The target is a STAS domain-containing protein from Promicromonosporaceae.

Target sequence: MTGAAPRPCERETGMRQRGDVHVEQGGALWVMEGEIDNAVRERREAQLRDAAAGRRITVDLTRVTFMDSGGLRLLYHAAEHSPEPPVLRGVPHHVAERLDVAGATTMFVVVPRESSQG

Starting antibody Fv, with the heavy chain (HC) and light chain (LC) each numbered sequentially: VH: EVQLVESGGGVVQPGRSLRLSCAASGFNFDDFSMHWVRQAPGKGLEWVAVILFLTGDEYYADSVKGRFTISRDNSKSTLYLQMNNLRAEDTAVYYCARQPRRLAGNPEGSNNLLDYWGQGTLVTVSS VL: QSVLTQPPSVSAAPGQKVTISCSGSSSLFDKSYLSWYQQLPGTAPKLLIYDNNKRPSGIPDRFSGSKSGTSATLGITGLQTGDEADYYCGTYDYTKSRFVFGGGTKLTVL

Backbone model:
């Protein structure tokens, strides 16, 4: 957690089971929301890896509030198993930064989150 | 320049184990998925295994699944193939090969190729 | 049985041209690019053509590639005795996360 977090940090992991991934359009659209972390990865990894195999993938990150290395691994399955670079839509700034630090940004078509508030 | 150098081949009896190495140089090894491909005497190319660079996931040909393990040590820029319970049909020259990355900026570009190959190391399994 | 099918052999005289075919299922071909590899006797395979029709640096333009439907073709013109080799098509199967090769074609230059 950076020292400049926009909201107070919450460290009680048992109270933060908020993230999930909903798979739509027969596997081609992954709608992520909330905190996409290792708990989400453990629940969804096998399903998402299988959905990516041989399929063009779009990932909607518009409602993602947090993503760590566990969440990034879900995106990596889309990149490694899809015949085309996945499209990441609504990418929060912190996710884009993590992709850059990992050297993985060029594996995706990244569409940043618009700066305007809806 | 990109170089891949295999080592560790030799003559072994059936049921024994052997570990192959592939030393890589001239590129950022961490950034590439790596493959083993083998060729039995007088036969064609047979893909053996891959280790994917983003997740580290491993995939194997059905003929070797459960017996062979691909691995890598990025700090040494080295790819490995642990071959257990060897059989006569495993006799082949084993090549390591590099798969380039598919980049989003080139949507017609692909990673449907193995762009650099080592010279191979011979494994002979005979009783 | 390879998932990519090539003729086992082709032959032609020096100076002539030859084509080598590679066919596969539509599910494999619709989302993939074909590559071709040359293996001279006693040597490792070498990338000859990638992305269906592109040549790496150092490969002369008498080698060409194309892909249409479920078939890909390697073309070689101005045949030389040094072109006598085995030729393999290959691609990555994203559905199974594995590389696949054709069975290979032996080119004899007579």
């Amino acid at each position: 957690m950076t020292g400049a977090a926009p909201r107070p940090c919450e460290r009680e992991t048992g109270m933060r089971q908020r993230g999930d991934v909903h798979v739509e359009q027969g596997g081609a659209l992954w709608v992520m929301e909330g905190e996409i972390d290792n708990a989400v990865r453990e629940r969804r990894e096998a399903q998402l890896r299988d959905a990516a195999a041989g399929r063009r993938i779009t990932v909607d990150l518009t409602r993602v509030t947090f993503m760590d290395s566990g969440g990034l691994r879900l995106l990596y399955h889309a990149a490694e198993h899809s015949p085309e670079p996945p499209v990441l839509r609504g990418v929060p700034h912190h996710v884009a930064e993590r992709l850059d630090v990992a050297g993985a940004t060029t594996m995706f078509v990244v569409v940043p989150r618009e700066s305007s508030q809806g | 320049e990109v170089q891949l150098v295999e080592s560790g081949g030799g003559v072994v009896q059936p049921g024994r184990s052997l570990r192959l190495s592939c030393a890589a140089s001239g590129f950022n090894f961490d950034d590439f998925s790596m493959h083993w491909v083998r060729q039995a005497p007088g036969k064609g190319l047979e893909w053996v295994a891959v280790i994917l660079f983003l997740t580290g996931d491993e995939y194997y040909a059905d003929s070797v699944k459960g017996r062979f393990t691909i691995s890598r040590d990025n700090s040494k820029s080295t790819l490995y193939l642990q071959m257990n319970n060897l059989r006569a049909e495993d006799t082949a020259v084993y090549y390591c090969a590099r798969q380039p990355r598919r980049l989003a900026g080139n949507p017609e570009g692909s990673n449907n190729l193995l762009d650099y190959w080592g010279q191979g190391t011979l494994v002979t399994v005979s009783s | 049985q390879s998932v990519l099918t090539q003729p086992p052999s082709v032959s032609a005289a020096p100076g002539q041209k030859v084509t080598i075919s590679c066919s596969g299922s539509s599910s494999l071909f619709d989302k993939s690019y074909l590559s071709w590899y040359q293996q001279l006797p006693g040597t490792a395979p070498k990338l000859l053509i990638y992305d269906n029709n592109k040549r790496p640096s150092g490969i002369p333009d008498r080698f060409s590639g194309s892909k249409s439907g479920t078939s890909a073709t390697l073309g070689i013109t101005g045949l030389q005795t040094g072109d006598e080799a085995d030729y393999y098509c290959g691609t990555y199967d994203y559905t199974k996360s594995r590389f696949v090769f054709g069975g290979g074609t032996k080119l004899t230059v007579l």

All structures and binding outcomes here are computational predictions, and none comes from an assay.

What happens when the starting design takes three mutations, HC Leu52 to Val in CDR-H2, and LC Tyr94 to Phe and LC Ser97 to Lys in CDR-L3? This mutant is expected to be a much weaker binder. HC Val52 still touches target Glu80, LC Phe94 still covers target His81 through Pro83, and LC Lys97 trades a hydrogen bond to target His81 for links to Arg49 and Asp50. Elsewhere, some HC contacts with target Tyr76, Ala79 and Met107 disappear, but no single mutation can be blamed.

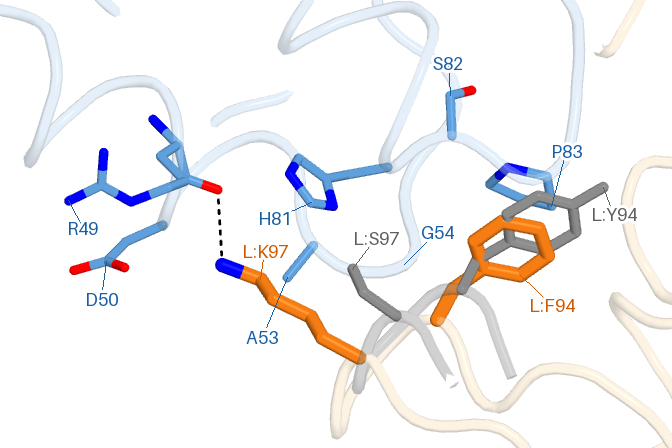
LC Tyr94 to Phe and LC Ser97 to Lys near target Arg49, Asp50 and His81, with old side chains gray, new ones orange and target residues blue. These views use one predicted model apiece and draw its polar contacts as dashes; the text counts only contacts that most of the models share.

How does LC Tyr94 to Leu fare alone? It is expected to give a much weaker binder than the start. Tyrosine lies against target His81, Ser82 and Pro83, whereas the leucine mutant cannot be placed reliably. A flat ring may fit this helix end better than a branched chain.

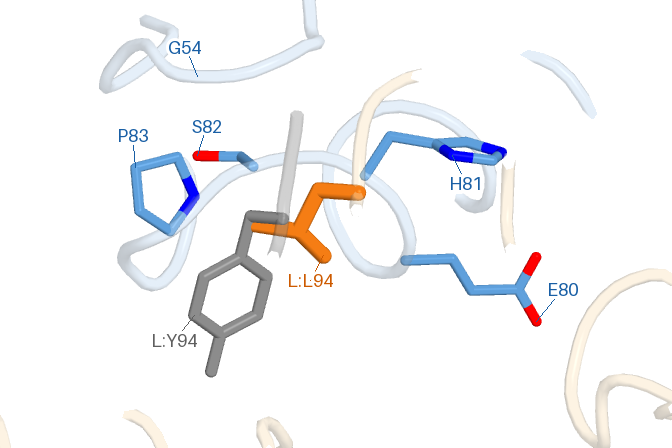
LC Tyr94 to Leu, beside target His81, Ser82 and Pro83.

What about HC Arg102 to Met in CDR-H3, with LC Thr95 to His in CDR-L3? A weaker binder is expected. Arginine hydrogen-bonds to the backbone of target Ala79, Ser82, Pro83 and Glu84, while methionine only rests against that loop. LC position 95 stays peripheral, and HC Tyr59 loses its hydrogen bond to target His81. Removing a positive charge beside target Glu84 may contribute.

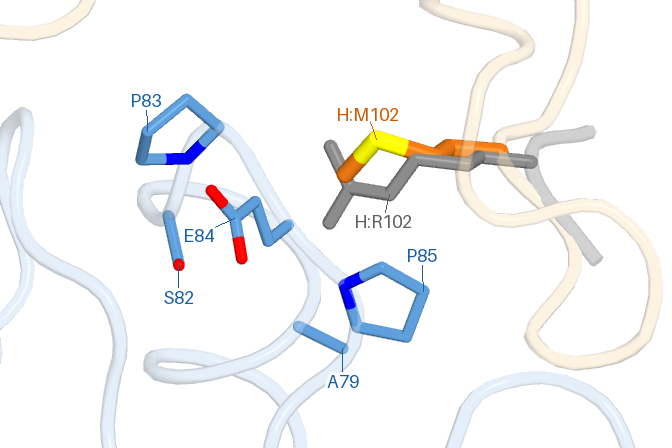
HC Arg102 to Met, beside target Ala79 and Ser82 through Pro85.

How does HC Thr55 to Phe in CDR-H2 combine with HC Arg102 to Leu? The result is expected to be a much weaker binder, and its binding geometry is uncertain. The original threonine nestles against target Tyr76 and His77 and hydrogen-bonds to Glu80. Both mutations remove side chains that form hydrogen bonds, so either could be responsible.

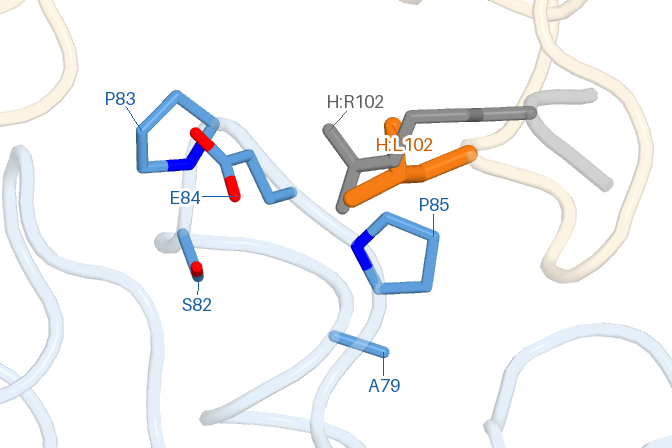
HC Arg102 to Leu, beside target Ala79 and Ser82 through Pro85.

What does HC Leu54 to Tyr do in CDR-H2? Compared with the start, this is expected to be a much weaker binder. Tyrosine keeps contact with target Tyr76 and Glu80 and reaches Met107, but the backbone hydrogen bond to Glu80 is gone. HC Thr55 also leaves target Tyr76, and HC Arg101 leaves target Met107, suggesting that the larger ring displaces its neighbors.

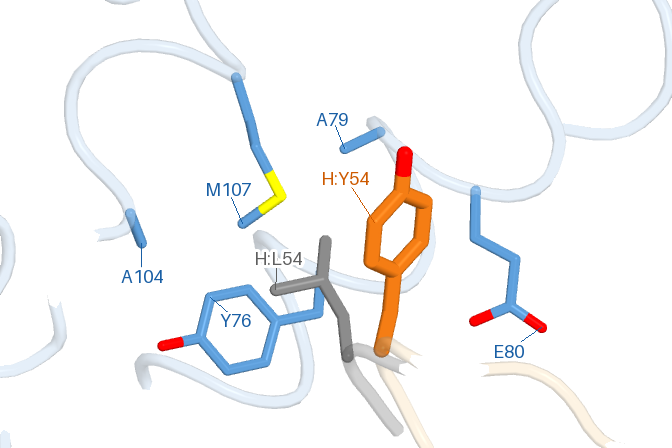
HC Leu54 to Tyr, among target Tyr76, Glu80 and Met107.

What follows from HC Thr55 to Ile plus HC Asp57 to Asn in the same loop? The mutant is expected to be a much weaker binder, so the start remains the current lead. No dependable complex emerges. HC Asp57 only grazes the target, which makes the lost threonine hydroxyl a plausible cause, though the pair does not isolate it.

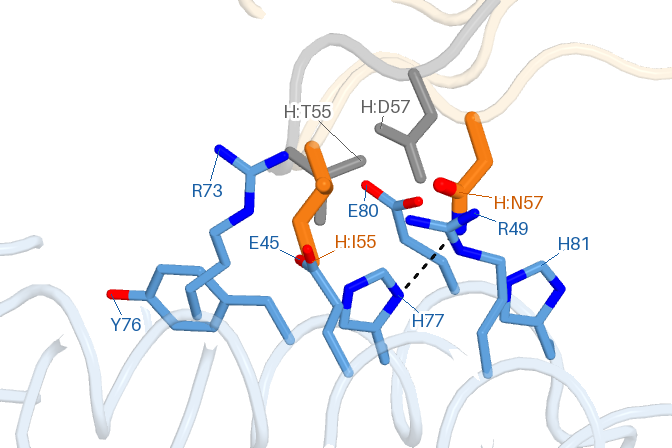
HC Thr55 to Ile and HC Asp57 to Asn, near target Arg73, His77 and Glu80.

Where does HC Leu103 to Arg in CDR-H3, with LC Tyr94 to Asn, leave the design? A much weaker binder is expected here, and its placement is too doubtful to read contacts from. One mutation adds charge where leucine brushes target Thr106 and Met107, and the other removes the ring lying on target His81 through Pro83. Either might hurt.

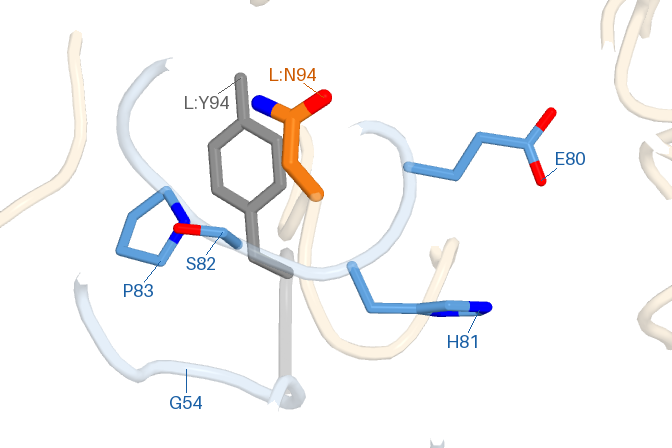
LC Tyr94 to Asn, overlaid on the earlier design's pose near target His81, Ser82 and Pro83.

What comes of HC Ser33 to His in CDR-H1, together with HC Asp57 to Glu and HC Arg102 to Lys? This mutant is expected to be a stronger binder and becomes the current lead. HC His33 reaches target Glu80, where serine had no lasting contact. The longer HC Glu57 hydrogen-bonds to target His77 and His81, despite approaching the like charge of Glu80. HC Lys102 exchanges arginine's hydrogen bonds for a salt bridge to target Glu84. Together these gains apparently outweigh the contacts lost elsewhere at target His81 and Pro83.

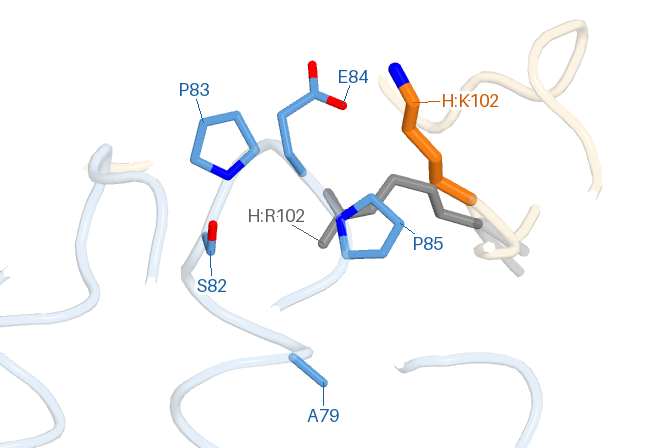
HC Arg102 to Lys, beside target Glu84 and Pro85.

With those three mutations kept, what does HC Leu52 to Phe do? It is expected to make a stronger binder, and it is carried forward. Leucine touches only target Glu80, while phenylalanine spans Glu80 and His81. This mutation stands alone, so it earns the credit, probably because the broad ring covers more of the helix surface.

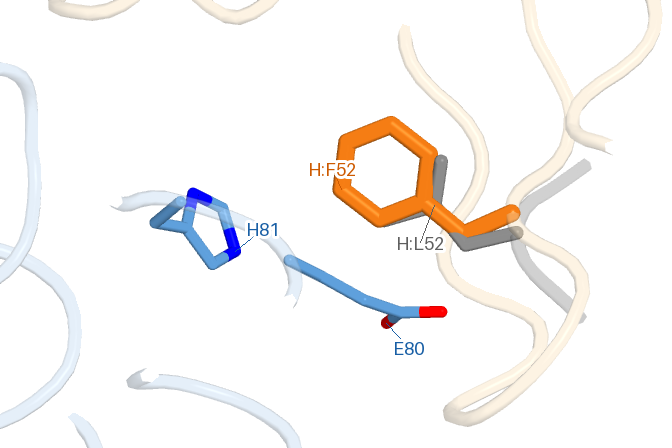
HC Leu52 to Phe, beside target Glu80 and His81.

How does the current lead respond to LC Tyr94 to Ser? The mutant is expected to be a weaker binder. Tyrosine now contacts target Gly54, Ser82 and Pro83, but serine reaches only Pro83. The small side chain probably leaves too much of this surface uncovered.

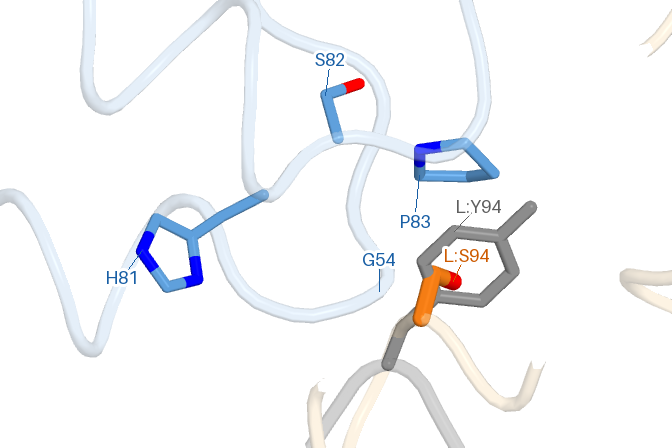
LC Tyr94 to Ser, near target Gly54, Ser82 and Pro83.

What if an earlier mutation is reversed, HC Glu57 to Asp? An about equally strong binder is expected, and the current lead keeps glutamate. Glutamate forms a salt bridge with target Arg49 and hydrogen bonds with His77 and His81. Aspartate instead pairs with target Arg73 and avoids the close approach to Glu80, so gains and losses may cancel.

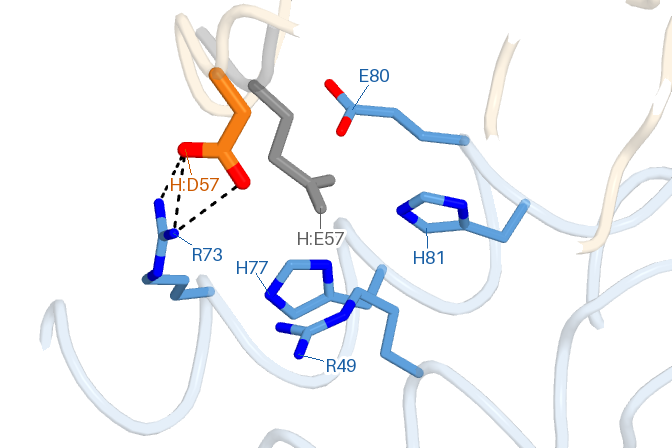
HC Glu57 to Asp, among target Arg49, Arg73, His77 and His81.

What is the effect of HC His33 to Ala, joined by HC Phe53 to Val in CDR-H2? This pair is expected to yield a weaker binder. Alanine gives up the contact with target Glu80, and valine loses target Met107 while gaining a backbone hydrogen bond to Glu80. New contacts from CDR-H3 apparently do not make up for the missing rings, whose separate contributions are unknown.

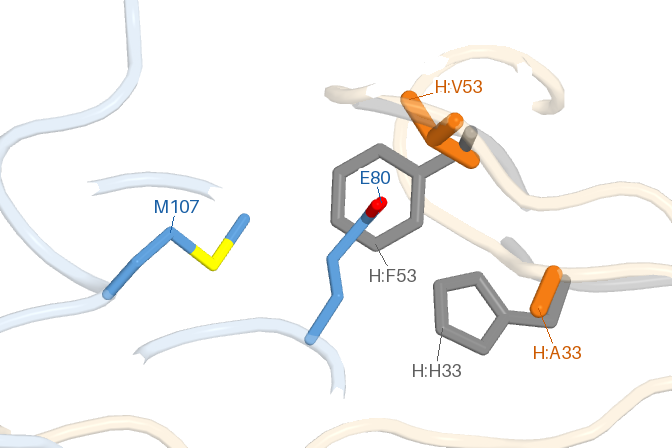
HC Phe53 to Val and HC His33 to Ala, with target Glu80 and Met107.

How do HC Asp31 to Asn in CDR-H1 and HC Arg101 to Leu in CDR-H3 work out? The mutant is expected to be a stronger binder and takes over as the current lead. HC position 31 makes no persistent contact before or after. HC Arg101 has none in the preceding lead either, whereas leucine settles against target Met107, a suitably nonpolar partner. HC Leu54 joins that patch, and HC Asn111 gains a hydrogen bond to the backbone of target Ser82. The contacts point toward the leucine, but it is not tested alone.

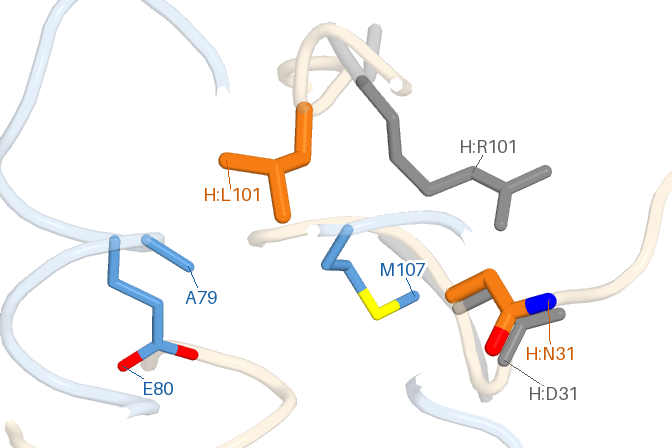
HC Arg101 to Leu and HC Asp31 to Asn, with target Ala79, Glu80 and Met107.

What results from HC His33 to Trp, HC Asn111 to Leu in CDR-H3, and LC Ser97 to Asn? The combination is expected to be a weaker binder. HC Trp33 adds a hydrogen bond to target Glu80, and LC Asn97 preserves the one to target His81. However, HC Leu111 swaps the bond to target Ser82 for contact with Pro83, and HC Thr55 loses packing against target Arg73 and Glu80. Either the lost bond or crowding by tryptophan could explain the decline.

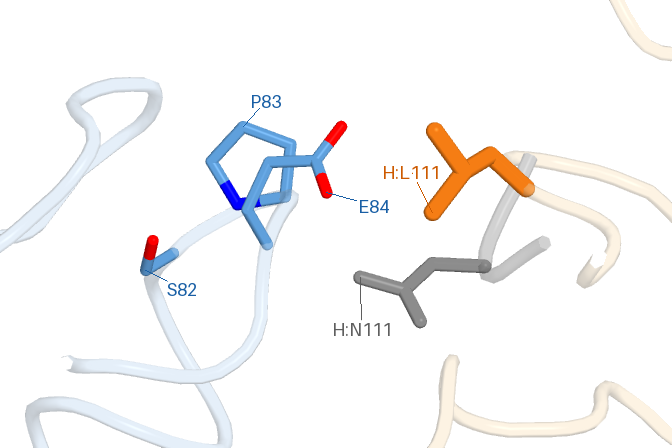
HC Asn111 to Leu, beside target Ser82, Pro83 and Glu84.

How does HC Phe52 to Lys compare with the current lead? It is expected to produce a weaker binder. Lysine touches target Glu80 and hydrogen-bonds to its backbone, but forms no salt bridge and loses His81. Nearby, HC Glu57 gives up its hydrogen bond to target His77, pairs with Arg73 and nears the like-charged Glu45. Broad packing seems more useful at HC position 52 than positive charge.

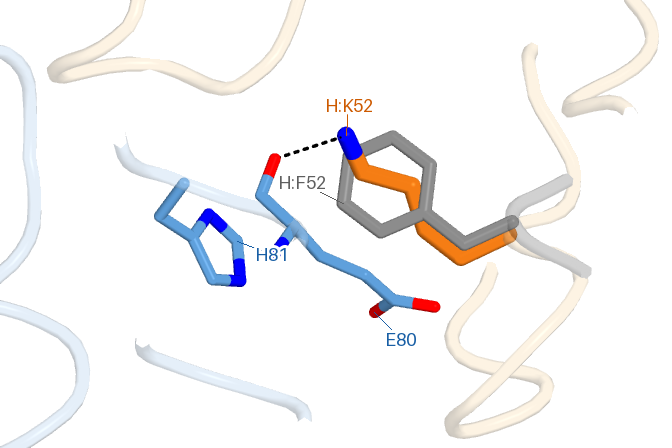
HC Phe52 to Lys, beside target Glu80 and His81.

The best design overall carries six mutations, all in HC: Asp31 to Asn, Ser33 to His, Leu52 to Phe, Asp57 to Glu, Arg101 to Leu and Arg102 to Lys. It is expected to be a much stronger binder than the start, and its interface is predicted with confidence.

Final sequence: VH: EVQLVESGGGVVQPGRSLRLSCAASGFNFDNFHMHWVRQAPGKGLEWVAVIFFLTGEEYYADSVKGRFTISRDNSKSTLYLQMNNLRAEDTAVYYCARQPLKLAGNPEGSNNLLDYWGQGTLVTVSS VL: QSVLTQPPSVSAAPGQKVTISCSGSSSLFDKSYLSWYQQLPGTAPKLLIYDNNKRPSGIPDRFSGSKSGTSATLGITGLQTGDEADYYCGTYDYTKSRFVFGGGTKLTVL

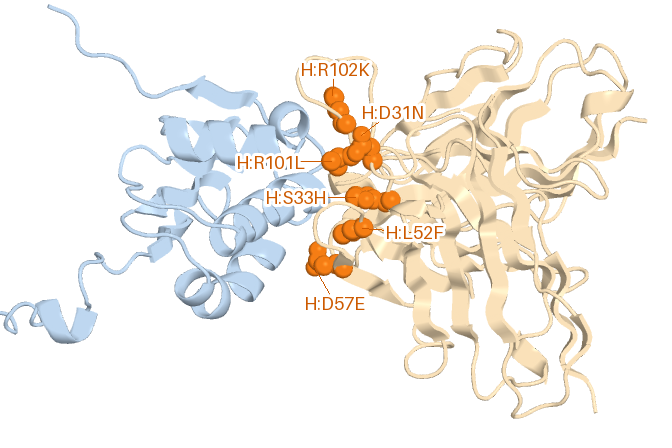
The whole final complex, with the target pale blue, the binder pale orange and side chains that differ from the start as orange spheres.

The predictions favor a binder that grips the target helix around Glu80 and His81, the loop that follows, and the patch at Met107. On the helix, they favor an aromatic ring at HC 52, leucine at HC 54 and, less certainly, histidine at HC 33 and a hydrogen-bonding threonine at HC 55. Either acidic residue serves at HC 57. Along the loop, they favor tyrosine at LC 94, and the combined mutants suggest a positive side chain at HC 102 and a hydrogen-bonding one at HC 111. Target Met107 appears to suit nonpolar partners such as HC Phe53 and HC Leu101.

The predictions disfavor smaller, nonaromatic residues at LC 94, tyrosine at HC 54 and lysine at HC 52. Nonpolar replacements at HC 55, 102 and 111 also look worth avoiding, although each appears only alongside other mutations.